Ribosome-binding factor A from Syntrophobacterales presents a site crowded with charge. Arginines, lysines and glutamates lie side by side on helices and adjoining loops, interspersed with nonpolar residues. A binder must compensate these charged groups for the water they lose while covering the hydrocarbon between them.

Target sequence: MGGQRTERVADLIQKEVAYIIQRKVRDPRLVGITITAVRMSRDLKRATVFYCDTLGRHERSDIDAAFAKARTFIRRELAERVYLRYLPDLSFVYDDSFDYGEKIDLLLRKIHGNG

Starting antibody Fv: VH: QVQLVQSGAEVKKPGASVKVSCKASGYTITSYGISWVRQAPGQGLEWMGVIMRNGYTEYAQKLQGRVTMTTDTSTSTAYMELRSLRSDDTAVYYCARFTDNGLDVWGQGTTVTVSS VL: DIQMTQSPSSLSASVGDRVTITCRASEDVFGELSWYQQKPGKAPKLLIYATDNLETGVPSRFSGSGSGTDFTLTISSLQPEDFATYYCQQIWDLMTFGQGTKLEIK

This is the structural model for those sequences.
């Protein structure tokens, strides 16, 4: 039950935060940002929002600064759009899983070639 | 029709508290936020805070620690409580509905006078 | 907090004039700016939201523009009922009002 609830809440937060960033936030540094995942704390009071930058037009430090400036606005927009008992605090984190995925694929090739 | 109707005028002494009510009709109070704005005599508008539909609040930094905003869904009423009153808290206090379109519906205002 | 500074503080104009009021934010508010009209003894009335969107029922002689930190309210042909005090408000980070601009009959 707890795991299903946290997954449903994470899916809701992912959908709504993605919408807010795409449709409501006008900061050009957040154009082309994709929300890739959300992980909720067990108590549902914290949300880690993972993102990637599909356009690559801004430095990561500029994107992080843009999220810091937008956090209050995004959180308030989320409060307007979702009906949750607790509105979670949001942290925005770059999703580097593609980088590790390529690393793993390269390592797997080495293993198979030694095989 | 959408309306916000506020409680009546209050006279308070310094150090007391005041709690102003704002009753919503014509819509579901939990569908939108309620913001509170005050205006001292002869002065401009000063934002005090907002309470969103899930109980999330934001307060003006000047008022942190002295203000509490709540809602009672069973009576469709929002409340703003201001504690440790000072003479410079004398003002008209407004509630207003917060939407994507800003503060679109306003109450009639509640005069609070703090006299020493 | 984001400070909002309006110019001018007061303005005298005649019916039929084109009137421009400006609002400057201390930092970018990304278009999250509204304009309100207030007449003496009355609650404020929303005119424009999100920089340039006219609220339902507001006459088309009112318009808004701006970007970044600089915003403008324009009344294209002033009417007798437009003499009032005008406020800008940002809602990007918390909510803050400008100090107001009093528009008076000349």
């Amino acid at each position: 039950m707890g795991g299903q609830r946290t997954e449903r809440v994470a899916d809701l937060i992912q959908k709504e935060v993605a919408y807010i960033i795409q449709r409501k936030v006008r900061d050009p540094r957040l154009v082309g940002i994709t929300i890739t995942a959300v992980r909720m704390s067990r108590d549902l009071k914290r949300a880690t929002v993972f993102y990637c930058d599909t356009l690559g037009r801004h430095e990561r430090s500029d994107i992080d600064a843009a999220f810091a400036k937008a956090r209050t606005f995004i959180r308030r927009e989320l409060a307007e759009r979702v009906y949750l008992r607790y509105l979670p605090d949001l942290s925005f984190v770059y999703d580097d899983s593609f980088d590790y995925g390529e690393k793993i694929d390269l390592l797997l090739r080495k293993i198979h070639g030694n095989g | 029709q959408v309306q916000l109707v506020q409680s009546g005028a209050e006279v308070k002494k310094p150090g007391a508290s005041v709690k102003v009510s704002c009753k919503a009709s014509g819509y579901t109070i939990t569908s939108y936020g309620i913001s509170w704005v005050r205006q001292a005599p002869g002065q401009g508008l000063e934002w005090m805070g907002v309470i969103m539909r899930n109980g999330y609040t934001e307060y003006a930094q000047k008022l942190q620690g002295r203000v509490t905003m709540t809602t009672d869904t069973s009576t469709s009423t929002a409340y703003m409580e201001l504690r440790s009153l000072r003479s410079d808290d004398t003002a008209v206090y407004y509630c207003a509905r917060f939407t994507d379109n800003g503060l679109d519906v306003w109450g009639q205002g509640t005069t609070v006078t703090v006299s020493s | 907090d984001i400070q909002m500074t309006q110019s001018p503080s007061s303005l005298s104009a005649s019916v039929g004039d084109r009137v421009t009021i400006t609002c400057r934010a201390s930092e970018d508010v990304f278009g999250e700016l509204s304009w309100y009209q207030q007449k003496p003894g009355k609650a404020p009335k929303l005119l424009i939201y999100a920089t340039d969107n006219l609220e339902t029922g507001v006459p088309s002689r009112f318009s808004g523009s701006g970007s970044g930190t600089d915003f403008t309210l324009t009344i294209s042909s002033l009417q007798p009922e437009d003499f009032a005090t005008y406020y800008c408000q940002q809602i990007w980070d918390l909510m803050t009002f400008g100090q107001g601009t009093k528009l008076e009959i000349k």

All structures and changes in binding described here come from computation, not measurement. Antibody residues carry H: or L: for the heavy or light chain and are numbered sequentially along each; unprefixed residues belong to the target.

In the starting design, the first lead, CDR-H2 lies against the helix running through Arg75, Arg76, Ala79 and Glu80. CDR-H3 and CDR-L3 also meet Arg76, while the light chain extends to Lys69, Phe73 and the loop around Arg26. Each variant is built on the current lead and compared with it.

## Variant 1: three loops

H:p.Tyr56Arg/H:p.Thr99Leu/L:p.Phe30Leu reads as a large loss in predicted affinity. In the lead, H:Tyr56 rests against Arg75, Arg76, Ala79 and Leu87, H:Thr99 grazes Glu80, and L:Phe30 covers Arg26 and Asp27. The variant has no reliable bound structure. A new arginine beside two target arginines may be repelled, but the substitutions cannot be judged separately.

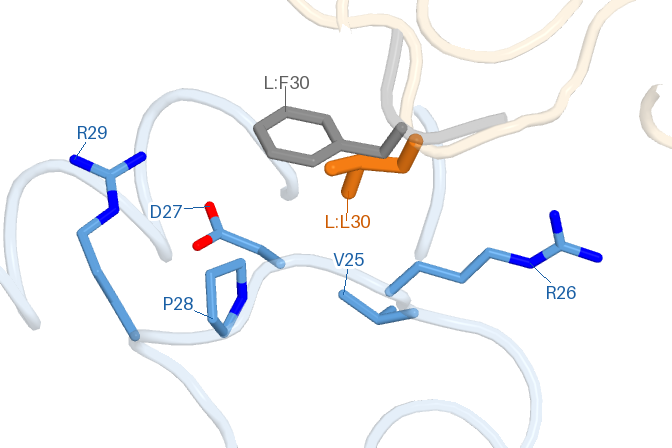
L:p.Phe30Leu is overlaid on the lead's pose near Arg26 and Asp27, with the old side chain gray, the new one orange and target residues blue. In every panel, a dashed line is a polar contact in that particular model; a bond that most other predictions lack is treated as absent in the text.

## Variant 2: methionine in CDR-L3

L:p.Met95Tyr seems to diminish predicted affinity sharply. The flexible methionine fits against Arg76, and a rigid, bulkier ring may crowd that spot, although the modelled complex is too uncertain to show it.

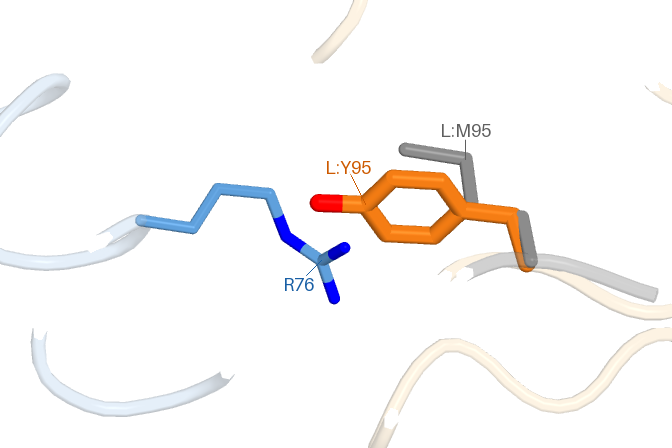
L:p.Met95Tyr is overlaid on the lead's pose beside Arg76.

## Variant 3: two amides in CDR-L1

L:p.Phe30Asn/L:p.Gly31Gln is predicted to bind more tightly than the current lead. Where phenylalanine simply lay against Arg26 and Asp27, L:Asn30 hydrogen-bonds to the backbone of Lys24 and Arg26, touches Val25 and Arg26, and bonds to Arg26 through its own main chain. L:Gln31 leans on Arg26, which glycine scarcely reached. An amide both donates and accepts hydrogen bonds, which plausibly suits this loop's exposed peptide groups. Both substitutions are carried forward.

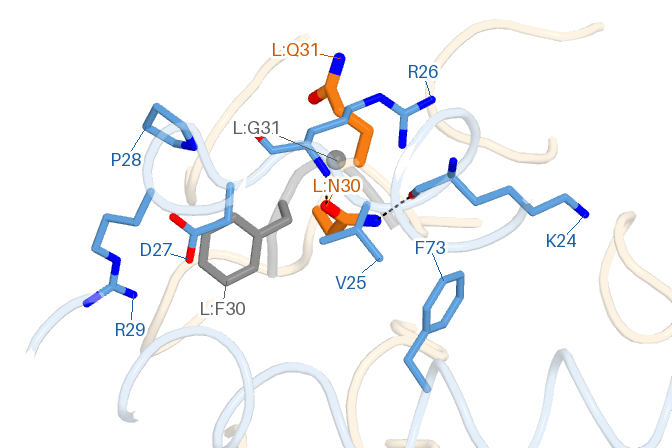
L:p.Phe30Asn/L:p.Gly31Gln is shown with Lys24, Val25, Arg26 and Asp27.

## Variant 4: CDR-H2 and CDR-H3

The computed reading of H:p.Tyr56His/H:p.Phe98Met/H:p.Thr99Leu is a large loss in affinity. Two rings that contact Arg76, H:Tyr56 and H:Phe98, change along with the threonine near Glu80. Poorer cover for Arg76 is a possible cause, but no dependable structure emerges.

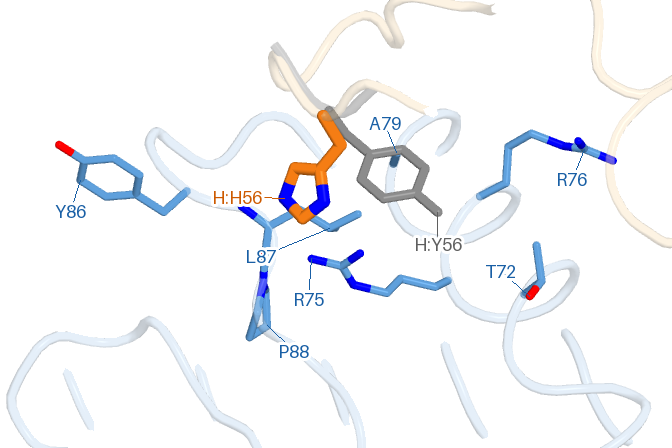
H:p.Tyr56His is superposed on the lead's pose near Arg75, Arg76 and Leu87.

## Variant 5: tyrosine in CDR-H2

H:p.Tyr56Met appears to weaken modelled binding greatly. Methionine still reaches Arg76 and Leu87 but gives up Arg75 and Ala79, and H:Glu58 no longer lies closely against Arg76. A broad ring probably spans this helical face better than a thin, flexible chain.

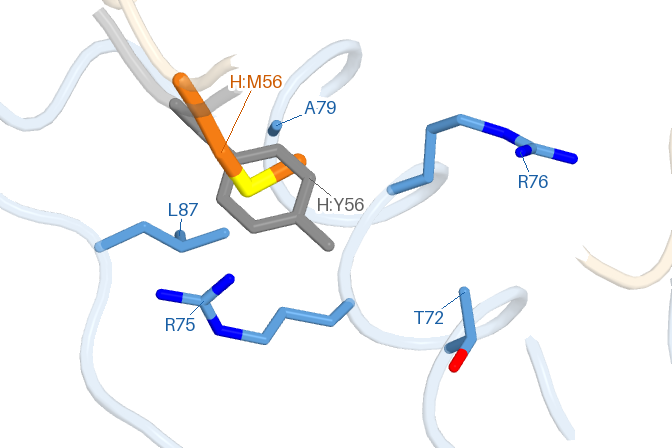
H:p.Tyr56Met is shown with Arg75, Arg76, Ala79 and Leu87.

## Variant 6: heavy-chain charges

H:p.Asn54Lys/H:p.Asp100Ser is expected to bind far more loosely than the current lead. There, H:Asn54 touches Ala79, while H:Asp100 in CDR-H3 pairs with Lys24 and makes a backbone hydrogen bond to Glu80. The aspartate also sits near the like charges of Glu77 and Glu80, but any relief from removing it seems outweighed. The variant cannot be placed reliably, and either substitution could be responsible.

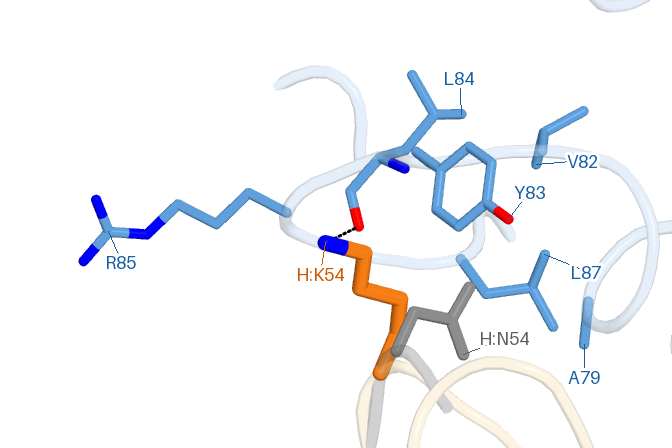
H:p.Asn54Lys is shown near Ala79, Tyr83 and Arg85.

## Variant 7: glutamate in CDR-H2

For H:p.Glu58Tyr, the prediction is a steep fall in affinity. H:Glu58 forms a salt bridge with Arg76 and lies against it. No trustworthy complex is obtained with tyrosine, whose lack of charge and added bulk could both count against it.

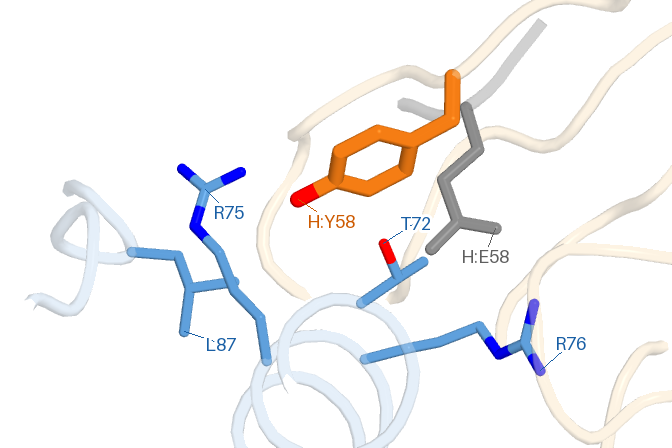
H:p.Glu58Tyr is overlaid on the lead's pose near Thr72 and Arg76.

## Variant 8: aspartate in CDR-H3

H:p.Asp100Tyr seems to reduce computed affinity severely. It removes the partner of Lys24 and puts a large ring where the loop's backbone bonds to Glu80. Crowding may matter as much as charge, but the new contacts are unresolved.

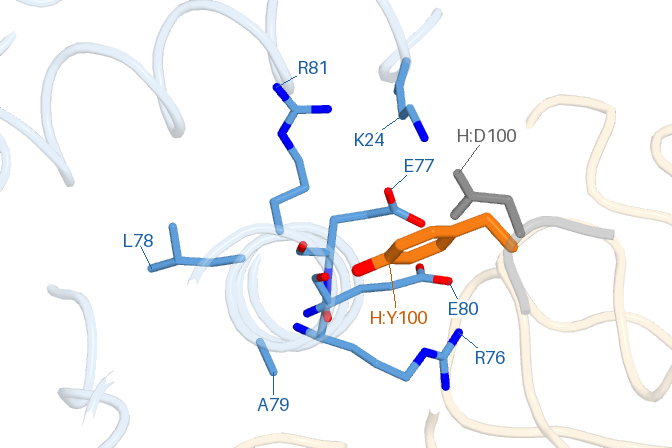
H:p.Asp100Tyr is superposed on the lead's pose among Lys24, Glu77 and Glu80.

## Variant 9: a serine and two acids

H:p.Tyr56Ser/L:p.Glu32Asp/L:p.Leu94Glu is modelled as much looser than the current lead. Serine lacks the ring that spans the helix, aspartate shortens a side chain that pairs with Arg26 and touches Phe73, and glutamate adds charge where the L:Leu94 backbone bonds to Arg76. Lost packing would agree with variant 5, though without a credible structure the cause stays open.

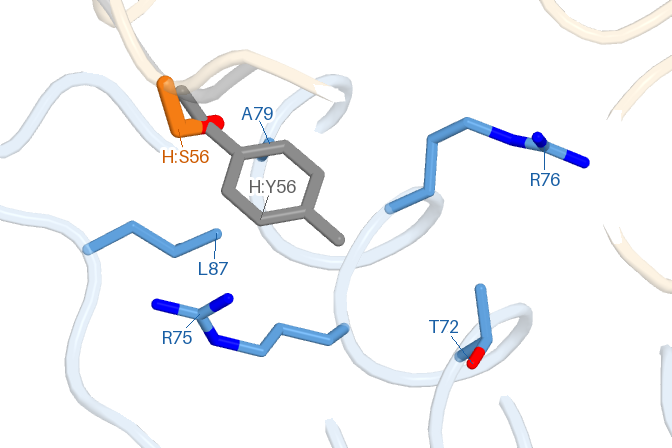
H:p.Tyr56Ser is overlaid on the lead's pose near Arg75, Arg76 and Ala79.

## Variant 10: smaller side chains

H:p.Met52Asn/L:p.Gln31Gly/L:p.Ile91Ser reads as a major loss in predicted affinity. In the lead, H:Met52 lies across Arg76, Ala79 and Glu80, L:Gln31 meets Arg26, and the L:Ile91 backbone bonds to Arg76. Reduced packing is a plausible explanation, but the variant's placement is uncertain and no substitution is tested alone here.

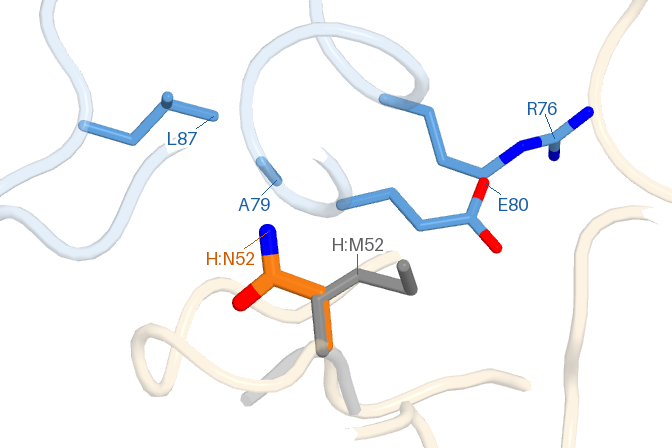
H:p.Met52Asn is superposed on the lead's pose beside Arg76, Ala79 and Glu80.

## Variant 11: a reversion in CDR-L1

L:p.Asn30Phe appears to diminish predicted affinity. The ring returns to Arg26 and Asp27, and the hydrogen bonds to the Lys24 and Arg26 backbone disappear. Because L:Gln31 remains, this comparison isolates a contribution from the asparagine and suggests that the loop prefers polar pairing to nonpolar cover.

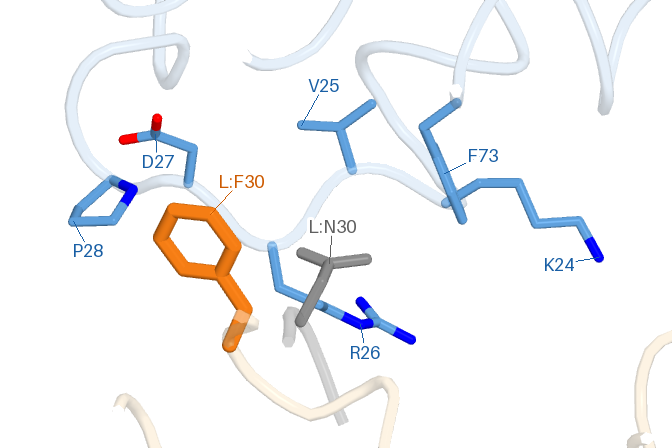
L:p.Asn30Phe is shown with Lys24, Arg26 and Asp27.

## Variant 12: CDR-H2 and CDR-L3

H:p.Tyr56Leu/L:p.Ile91Lys/L:p.Leu94Gly is probably indistinguishable from the current lead in modelled binding, and is not retained. Both light-chain positions keep their backbone hydrogen bonds to Arg76, which may explain their tolerance. Of the tyrosine's partners, H:Leu56 keeps only Arg75, and H:Glu58 loses its packing against Arg76. Meanwhile H:Arg53 gains a hydrogen bond to the Ala79 backbone and H:Phe98 reaches Glu80, perhaps in compensation. The tyrosine is thus replaceable in at least one setting.

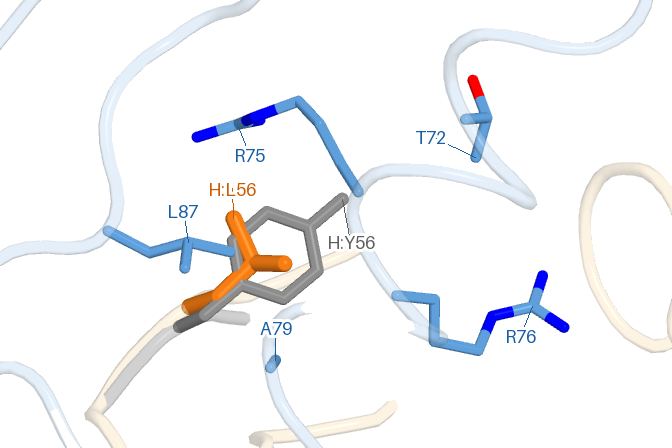
H:p.Tyr56Leu is shown with Arg75, Arg76, Ala79 and Leu87.

## Variant 13: aspartate in CDR-L3

The computed reading of L:p.Asp93Phe is no real difference in affinity. Phenylalanine settles against Thr72, which aspartate only brushed, but the added contact brings no evident benefit. The lead keeps its aspartate.

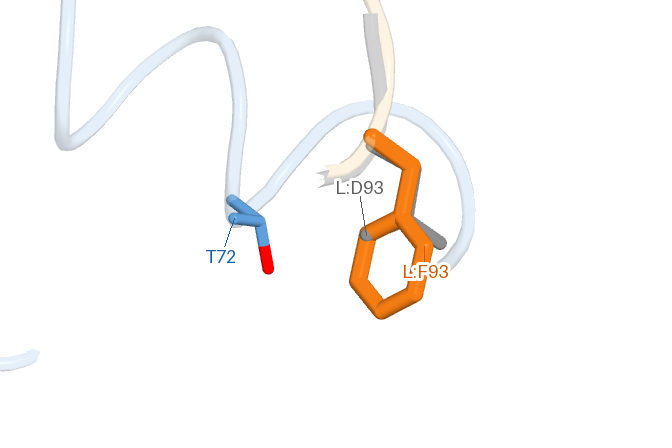
L:p.Asp93Phe is shown beside Thr72.

## Variant 14: around Arg76

H:p.Met52Trp/H:p.Glu58Asp/H:p.Phe98Leu seems to lower predicted affinity drastically. All three original side chains contact Arg76. Tryptophan may crowd the helix, aspartate may fall short of the salt bridge, and leucine offers less surface than phenylalanine. No reliable structure distinguishes these possibilities.

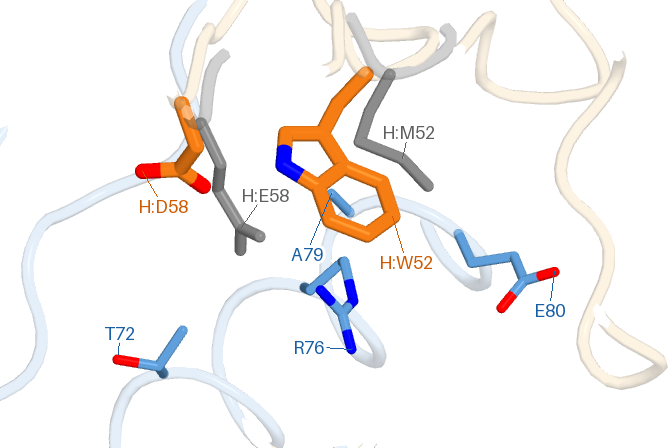
H:p.Met52Trp/H:p.Glu58Asp is overlaid on the lead's pose near Arg76, Ala79 and Glu80.

## Variant 15: two isoleucines and an amide

H:p.Thr99Ile/L:p.Glu32Gln/L:p.Leu94Ile is expected to bind more tightly than the current lead. H:Ile99 still only grazes Glu80, and L:Gln32 keeps Phe73 while giving up the salt bridge to Arg26. L:Ile94 makes little contact, its backbone hydrogen bond to Arg76 passing to L:Asp93. Elsewhere, H:Glu58 loses packing against Arg76, and H:Asp100 loses both its bridge to Lys24 and its unfavorable closeness to Glu77. These mixed changes do not clearly explain the gain. All three substitutions are carried forward.

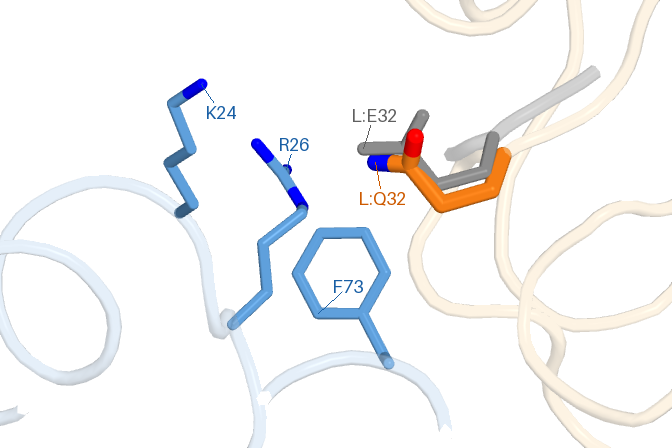
L:p.Glu32Gln is shown with Lys24, Arg26 and Phe73.

## Variant 16: serine in CDR-L3

L:p.Ile91Ser reads as a gain in predicted affinity. The backbone hydrogen bond to Arg76 persists, and H:Asn101 acquires a hydrogen bond to Glu77. The smaller side chain may act indirectly, allowing CDR-H3 to settle against the helix. The substitution joins the lead, and its earlier appearance in variant 10 shows how an unfavorable combination can contain a change that is useful in another setting.

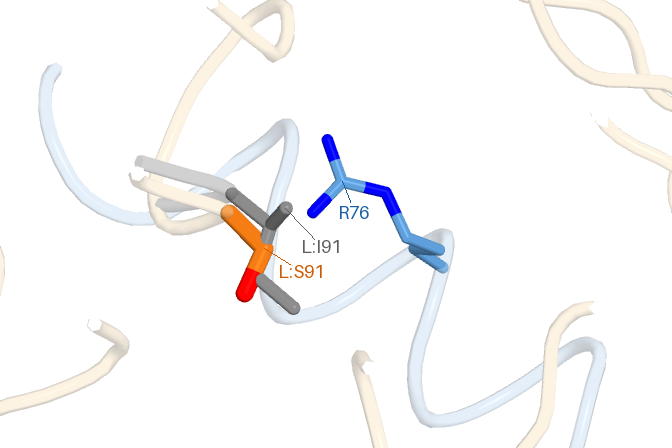
L:p.Ile91Ser is shown beside Arg76.

## Variant 17: two glutamates

H:p.Glu58Gln/L:p.Glu27Trp appears to diminish modelled affinity greatly. H:Gln58 touches and hydrogen-bonds to Arg76, and L:Trp27 in CDR-L1 lies against Lys69, but each replaces a salt bridge to the same partner. Neutral contact seems a poor exchange for charge pairing at one or both positions.

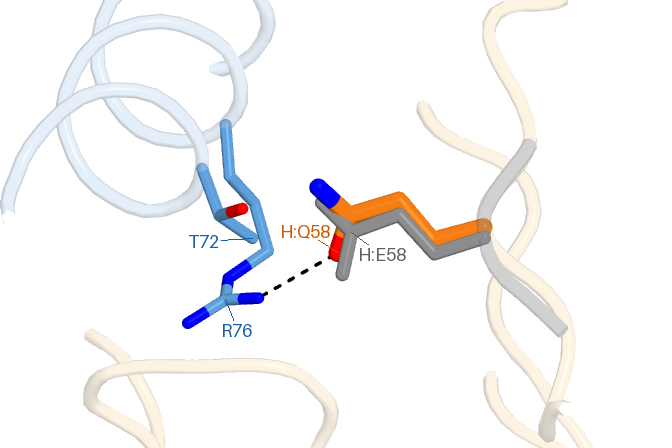
H:p.Glu58Gln is shown with Thr72 and Arg76.

## Variant 18: CDR-H3 and the light chain

H:p.Asn101His/L:p.Gln31Trp/L:p.Ser91Asp is predicted to be far looser than the current lead. H:His101 loses the hydrogen bond to Glu77 and finds no stable partner. L:Trp31 still meets Arg26, but neighboring L:Asn30 releases the Lys24 backbone, while L:Asp91 preserves the main-chain bond to Arg76. The lost hydrogen bonds plausibly contribute, though the cost cannot be assigned to one substitution.

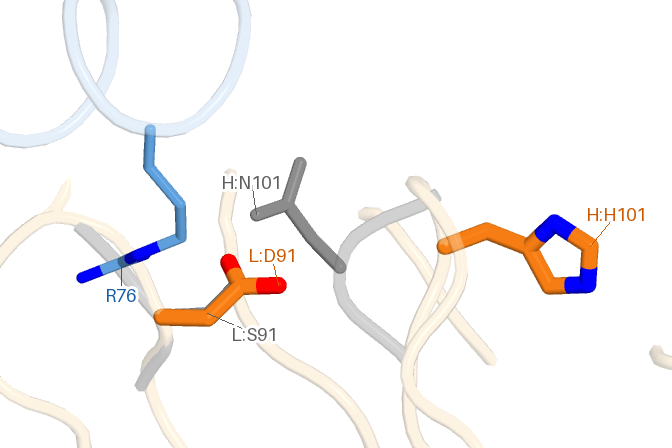
H:p.Asn101His/L:p.Ser91Asp is shown near Arg76, with the lead overlaid on the variant's pose.

## The resulting interface

The best design is variant 16, which carries H:p.Thr99Ile/L:p.Phe30Asn/L:p.Gly31Gln/L:p.Glu32Gln/L:p.Ile91Ser/L:p.Leu94Ile. Its predicted binding is far better than that of the starting design, and its interface is modelled with confidence.

Final sequence: VH: QVQLVQSGAEVKKPGASVKVSCKASGYTITSYGISWVRQAPGQGLEWMGVIMRNGYTEYAQKLQGRVTMTTDTSTSTAYMELRSLRSDDTAVYYCARFIDNGLDVWGQGTTVTVSS VL: DIQMTQSPSSLSASVGDRVTITCRASEDVNQQLSWYQQKPGKAPKLLIYATDNLETGVPSRFSGSGSGTDFTLTISSLQPEDFATYYCQQSWDIMTFGQGTKLEIK

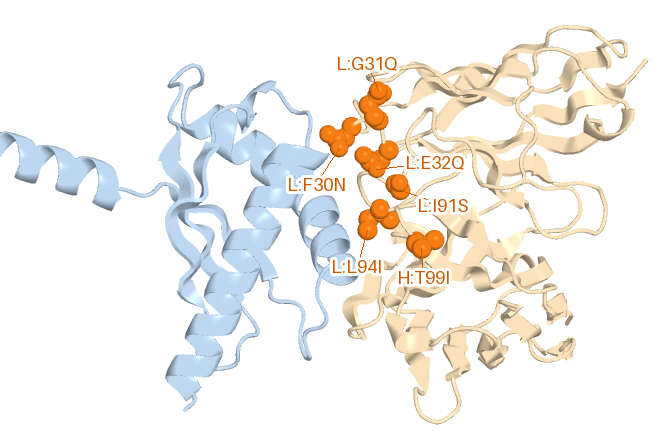
The whole final complex shows the target in pale blue, the binder in pale orange and side chains that differ from the start as orange spheres.

The predictions favor a binder organized around Arg76. H:Glu58 supplies the countercharge, the backbones of L:Ser91 and L:Asp93 supply hydrogen bonds, and H:Met52, H:Tyr56, H:Phe98 and L:Met95 surround it with aromatic and flexible nonpolar side chains. Along the same helix, L:Glu27 pairs with Lys69, L:Trp92 (never varied) covers Lys69, Ala70 and Phe73, and the H:Asp100 backbone bonds to Glu80.

Elsewhere they favor small, neutral polar side chains: L:Asn30 for the backbone of the Arg26 loop, and L:Ser91, which accompanies the bond from H:Asn101 to Glu77. H:Ile99, L:Gln32 and L:Ile94 are supported only as a group, and L:Gln31 only alongside L:Asn30. The predictions argue against neutralizing the partners of Arg76 and Lys69 together, putting tyrosine in place of H:Glu58, H:Asp100 or L:Met95, and giving up the broad contact of H:Tyr56 without compensation elsewhere.